Side-chain replacements in a minibinder against a phage DNA-binding protein

Target, a phage DNA-binding protein: MRSAKTSLKLDEWRKRKGYTQISFAKKLGVSPSTYNIWENNPEMIKPKDAFKIAESLEVSIDEIIFLKEQSYFKYVLIEELNDRATTTK

Starting minibinder: SIEEKYKETIARLEANIKENEEILAQLEEFEKEGRVDKEIVKRLKKLIKDQKKFLKEFKKLFEEWLKENSQ

Every structure and effect on binding described here was predicted by computation, not measured.

1. The first mutant, L47F/L61V, changed the binder's helix 2, where Leu47 lay against target Phe66, Glu69 and Phe73, and Leu61 against target Lys48. The change increased predicted affinity, and this mutant became the parent. Phe47 kept those neighbors and added target Gln70, while Val61 stayed on Lys48. A ring probably suited this aromatic patch, though neither replacement was tested alone.

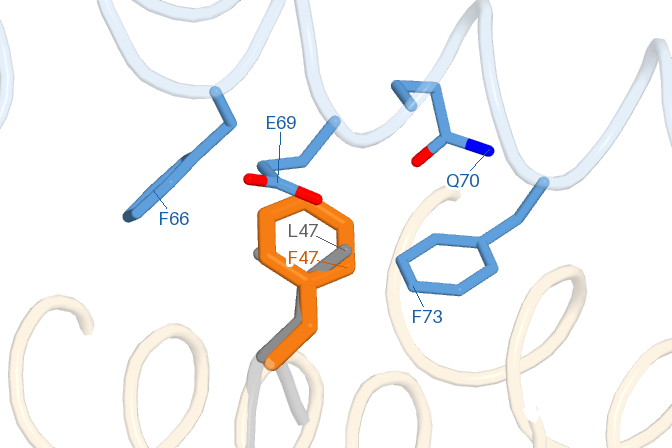
L47F beside target Phe66, Glu69, Gln70 and Phe73, with the old side chain gray, the new one orange and target residues blue. Throughout, dashed lines are the polar contacts of just the one model drawn; the text follows the consensus of the predictions, so the two can differ.

2. I2L/E33M altered helix 1, where Ile2 touched target Phe51 and Glu33 formed a salt bridge with target Arg84. According to the model, binding was essentially unaffected, so the parent stayed. Leu2 still met Phe51, Met33 found no lasting partner, and binder Arg35 gained a salt bridge to target Asp83 that may have offset the lost one.

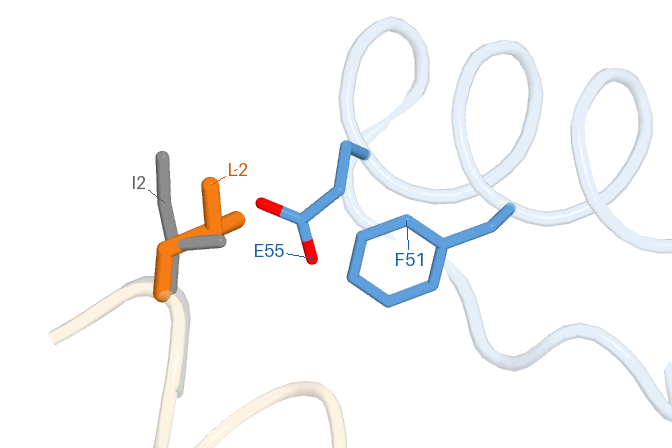
I2L with target Phe51 and Glu55.

3. L13I/F30V replaced two helix 1 residues: Leu13, which touched target Phe66, and Phe30, which spanned target Leu77, Glu80, Leu81 and Arg84. The predicted interaction was weakened, and the mutant was dropped. Ile13 kept its contact, but Val30 reached only Glu80, suggesting that valine was too short to cover the target's leucines.

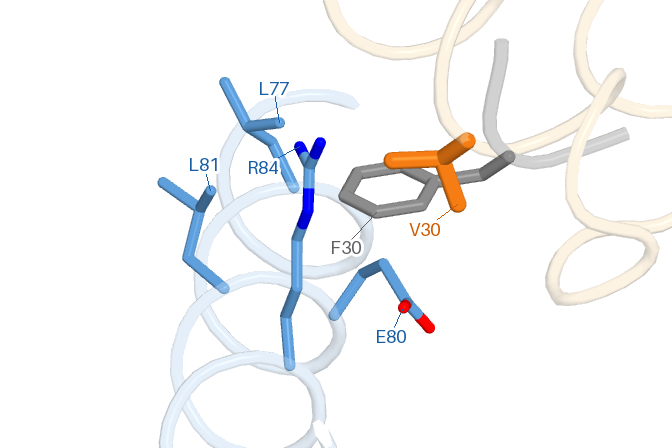
F30V with target Leu77, Glu80, Leu81 and Arg84.

4. Q51I/F54I changed helix 2, where Gln51 rested on target Phe66 and Phe54 sat among target Pro47, Ala50, Ile61, Ile65 and Phe66. All told, this mutant was predicted to bind far more weakly and was discarded. It could not be placed reliably on the target. Possibly isoleucine failed to fill the ring's hydrophobic hollow, although losing Gln51 may also have mattered.

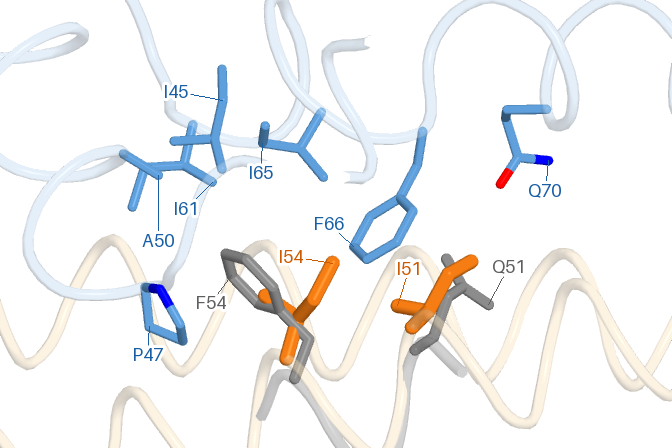
Q51I/F54I laid onto the parent's pose, near target Pro47, Ile61, Ile65 and Phe66.

5. N16Y/I40Y put a tyrosine in each helix. Asn16 had only grazed target Asp62 and Gln70, and Ile40 had touched target Phe73. The pair made modelled binding much worse, and the parent stood. Tyr16 lay against Asp62 and Gln70, hydrogen bonding to the former, while Tyr40 met target Tyr72 instead of Phe73. Binder Lys5 lost its salt bridge to target Glu55, and binder Leu27 left target Val76, so the bulky rings may have disturbed the wider fit.

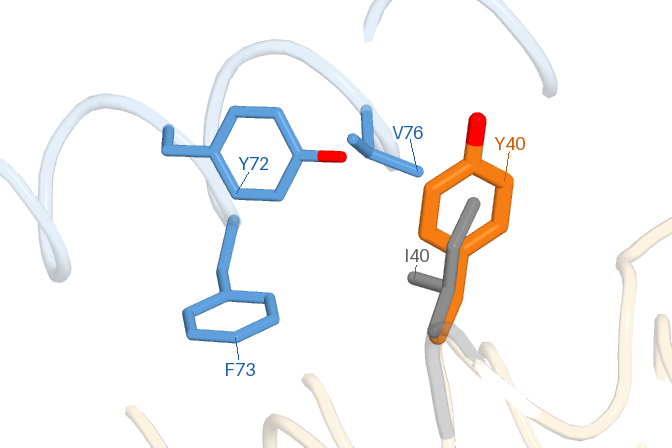
I40Y with target Tyr72, Phe73 and Val76.

6. F58L/V61L changed helix 2, where Phe58 contacted target Pro47, Phe51 and Ile61, and Val61 contacted target Lys48. The binder was expected to be much less able to bind, and neither replacement was kept. Leu61 reached target Pro47, Lys48 and Phe51, but Leu58 and binder Thr9 both lost target Ile61. Since Leu61 merely restored the starting residue, the missing ring seemed the likelier cause.

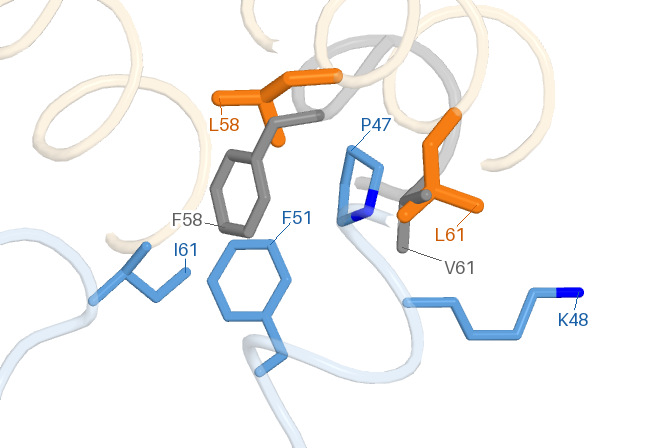
F58L/V61L with target Pro47, Lys48, Phe51 and Ile61.

7. R35Q/F58T replaced the same Phe58 along with Arg35, a loop residue salt-bridged to target Glu80. The change sharply decreased predicted affinity and was not retained. Gln35 only brushed target Glu80 and Arg84, and Thr58 held only target Phe51. Losing a charge pair and shrinking a hydrophobic contact could both have contributed.

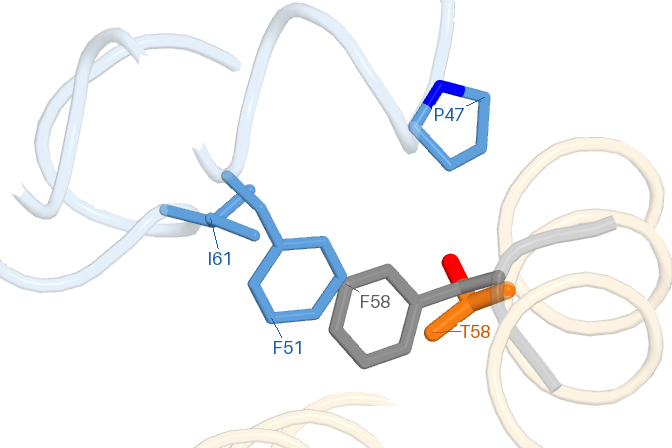
F58T with target Pro47, Phe51 and Ile61.

8. In helix 1, Y6N/L27V replaced Tyr6, which lay on target Phe51, and Leu27, which lay on target Val76 and Leu77. According to the model, binding decreased greatly, so the parent remained. No dependable bound arrangement emerged. The smaller side chains may have left hydrophobic surface uncovered at either site.

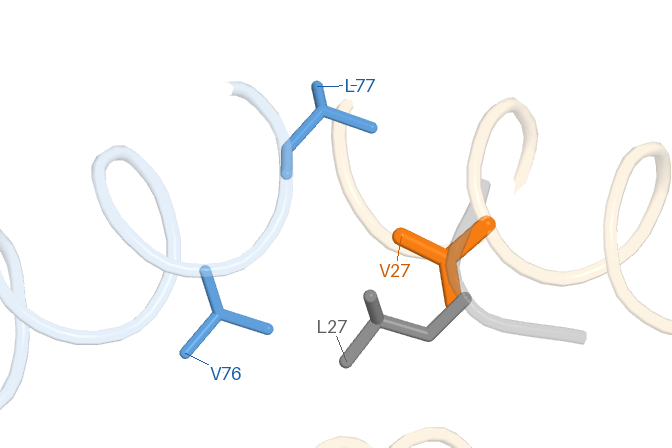
L27V with target Val76 and Leu77.

9. L13M/F30K revisited Leu13, next to target Phe66, and Phe30, on the target helix bearing Leu77 and Arg84. In this mutant the computed interaction was severely weakened, and it was set aside. Its placement was uncertain, but lysine would plausibly cover the leucines poorly and bring positive charge near Arg84. Methionine's share was unknown.

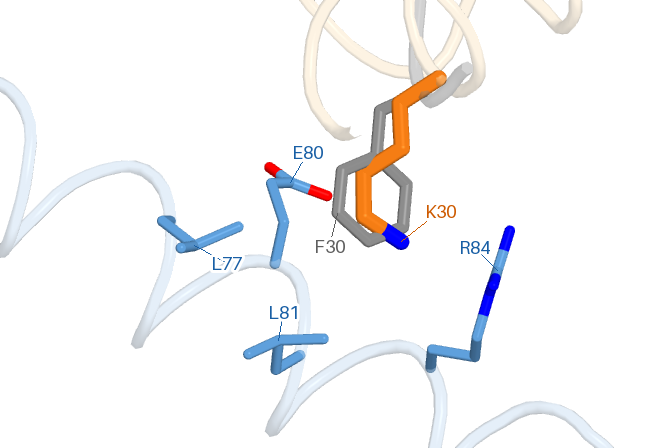
F30K laid onto the parent's pose, with target Leu77, Glu80, Leu81 and Arg84.

10. T9Q/N16L changed helix 1, where Thr9 touched target Ile61 and Asn16 skimmed target Asp62 and Gln70. Overall, the mutant was predicted to bind more strongly, and it became the parent. Gln9 contacted target Phe51, Ser60 and Ile61 and hydrogen bonded to the Ile61 backbone, while Leu16 settled against target Phe66 and Gln70. The backbone bond, the added hydrophobic cover on Phe66, or both could explain the gain.

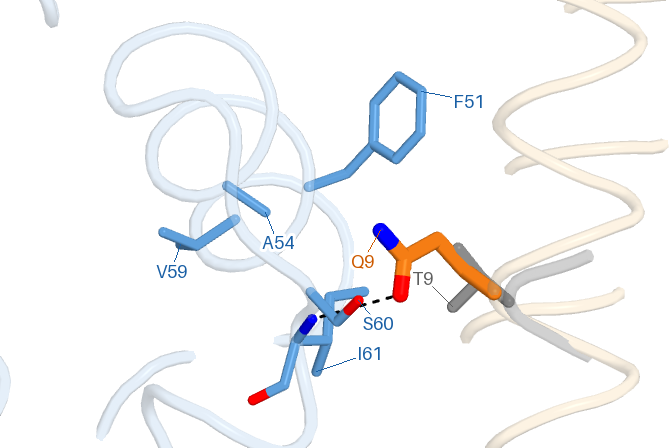
T9Q with target Phe51, Ser60 and Ile61.

11. F47Y/V61N altered helix 2 at Phe47, nestled among target Phe66, Glu69, Gln70 and Phe73, and at Val61, beside target Lys48. These replacements made predicted binding much worse and were dropped. With no trustworthy complex to inspect, one guess was that a hydroxyl or amide was costly to bury where a nonpolar group had been.

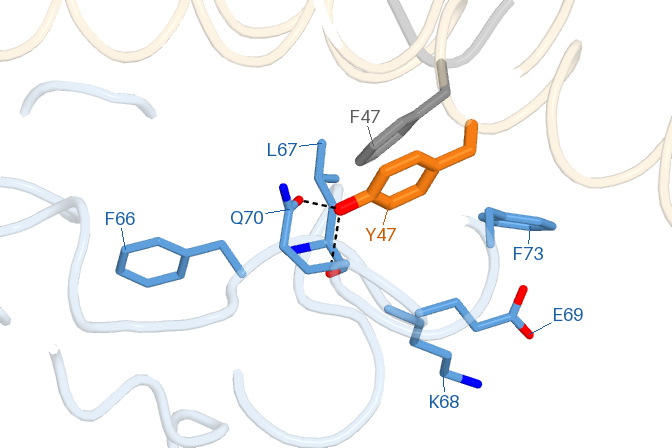
F47Y with target Phe66, Glu69, Gln70 and Phe73.

12. Q9L/V61D exchanged Gln9, hydrogen bonded to the backbone of target Ile61, and binder Val61, resting on target Lys48. The binder was predicted to be far less able to bind, so the parent was kept. Leu9 touched target Phe51 and Ile61, but its side chain could not make the hydrogen bond. Asp61 lay against Lys48 without forming a salt bridge. The lost bond or the unpaired charge may have been responsible.

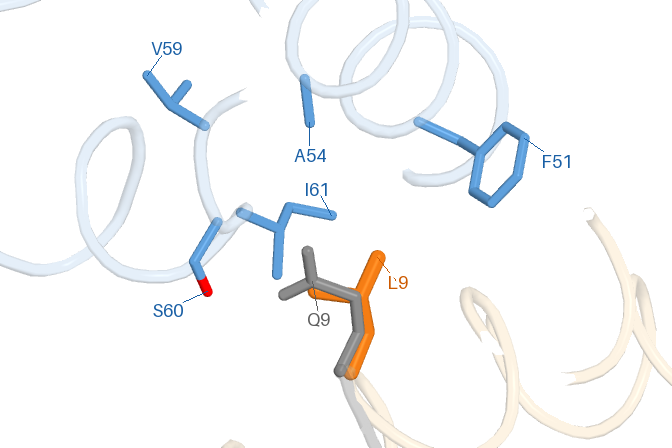
Q9L with target Phe51, Ser60 and Ile61.

13. Y6E/F58Y changed two residues that met target Phe51, with Phe58 also touching target Pro47 and Ile61. The change did not appreciably alter predicted affinity and was not adopted. Glu6 still reached Phe51, and Tyr58 added target Ala50, although binder Ile2, Lys5 and Gln9 lost Phe51. Apparently position 58 accepted another ring, and position 6 could do without one in this pairing.

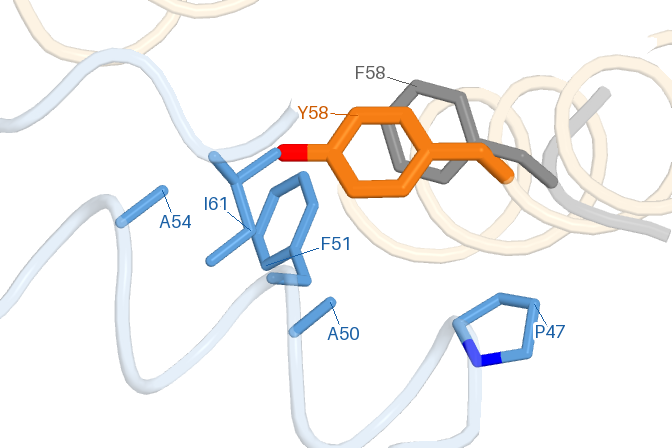
F58Y with target Pro47, Ala50, Phe51 and Ile61.

14. L13I/L44A replaced Leu13 in helix 1, against target Phe66, and Leu44 in helix 2, against target Phe73. The model left binding about the same, and the parent was unchanged. Both new residues kept those partners, which may explain the tolerance. This also pointed toward F30V as the main liability in mutant 3, albeit on a different parent.

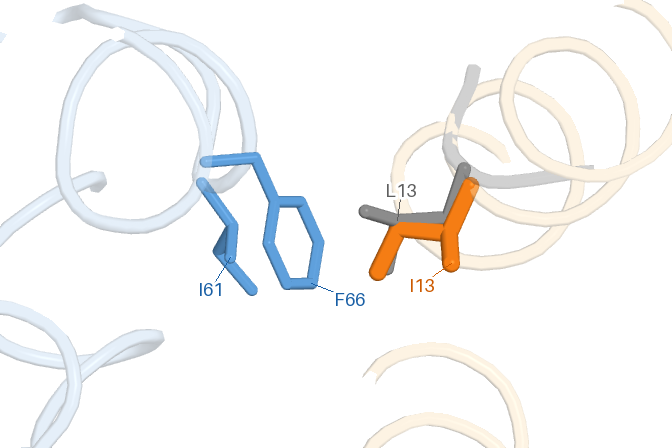
L13I with target Ile61 and Phe66.

15. Q9D/R12V changed neighboring turns of helix 1. Gln9 had bonded to the target Ile61 backbone, while Arg12 had a hydrogen bond to target Ser60 and a salt bridge to target Asp62. The predicted interaction was strengthened, making this mutant the parent. Asp9 retained the backbone bond, and Val12 leaned on Asp62. Binder Lys5 gained target Ala54 and a hydrogen bond to the target Val59 backbone, and binder Leu13 reached Ile61. Shorter side chains perhaps let the helix sit closer.

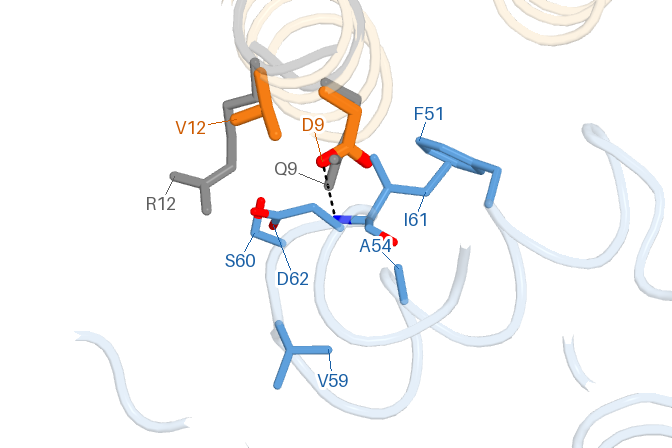
Q9D/R12V with target Val59, Ser60, Ile61 and Asp62.

16. E19R/R35H replaced Glu19 in helix 1, salt-bridged to target Lys74, and Arg35 in the loop, paired with target Glu80 and Asp83. All told, the mutant was expected to bind much more weakly and was rejected. Its position on the target was unresolved. Arg19 would probably repel Lys74, and a mostly neutral histidine would be a poor partner for two carboxylates.

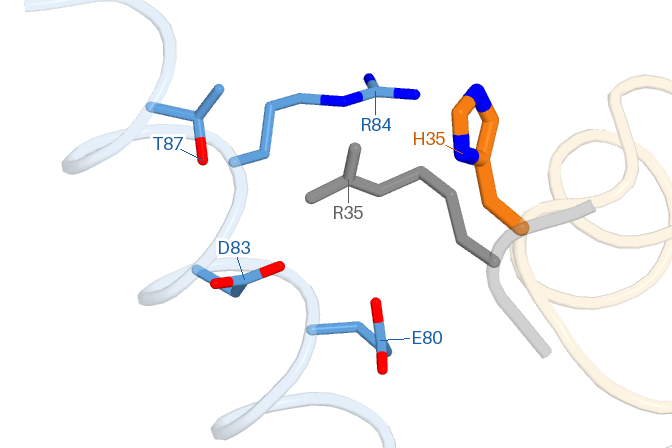
R35H laid onto the parent's pose, with target Glu80, Asp83 and Arg84.

17. Y6V/D9F changed helix 1 at Tyr6, on target Phe51, and Asp9, bonded to the target Ile61 backbone. The pair made computed binding far worse and was not kept. No reliable complex was obtained, but phenylalanine could not supply that hydrogen bond and may have crowded the site. Val6 might have added to the loss.

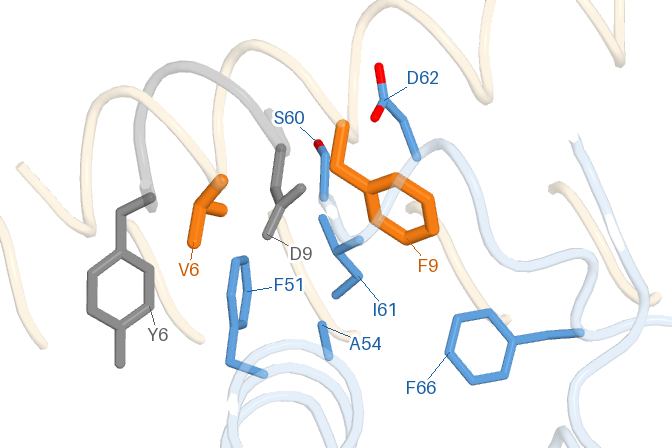
Y6V/D9F laid onto the parent's pose, with target Phe51, Ser60, Ile61 and Asp62.

The best design was mutant 15, which carried T9D/R12V/N16L/L47F/L61V relative to the start and was predicted to bind far better than it.

Final sequence: SIEEKYKEDIAVLEALIKENEEILAQLEEFEKEGRVDKEIVKRLKKFIKDQKKFLKEFKKVFEEWLKENSQ

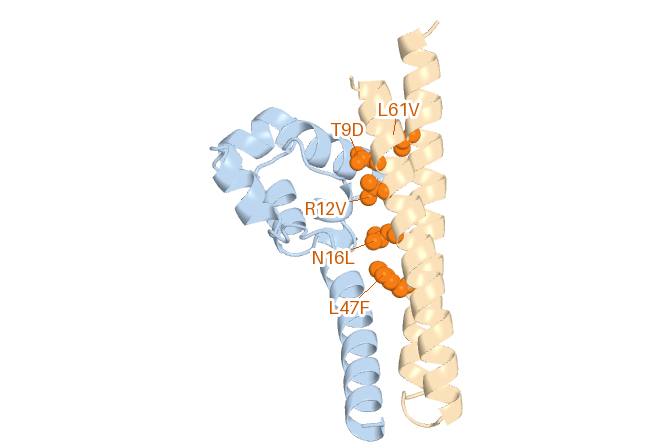
The final complex, with the target pale blue, the binder pale orange and side chains that differ from the start as orange spheres.

The predictions favored aromatic binder residues along the target's hydrophobic surface: Phe30 by target Leu81, Phe47 by target Phe66 and Phe73, Phe54 by target Ile61 and Ile65, and Phe or Tyr at 58 by target Pro47 and Phe51. Around these they favored aliphatic Val12, Leu16, Leu27 and Val61 on the binder, plus Asp or Gln at 9 to hydrogen bond with the target backbone. Binder Glu19 and Arg35 supplied charges complementary to target Lys74 and to target Glu80 and Asp83, whereas the salt bridges from binder positions 12 and 33 appeared dispensable.

The predictions disfavored binders with nonaromatic residues at 30, 54 or 58, hydrophobic residues at 9, polar residues at 61, tyrosines at 16 and 40 or at 47, valine at 27, or altered charge at 19 and 35. Because every mutant carried two replacements, each of these single-position preferences remains an inference.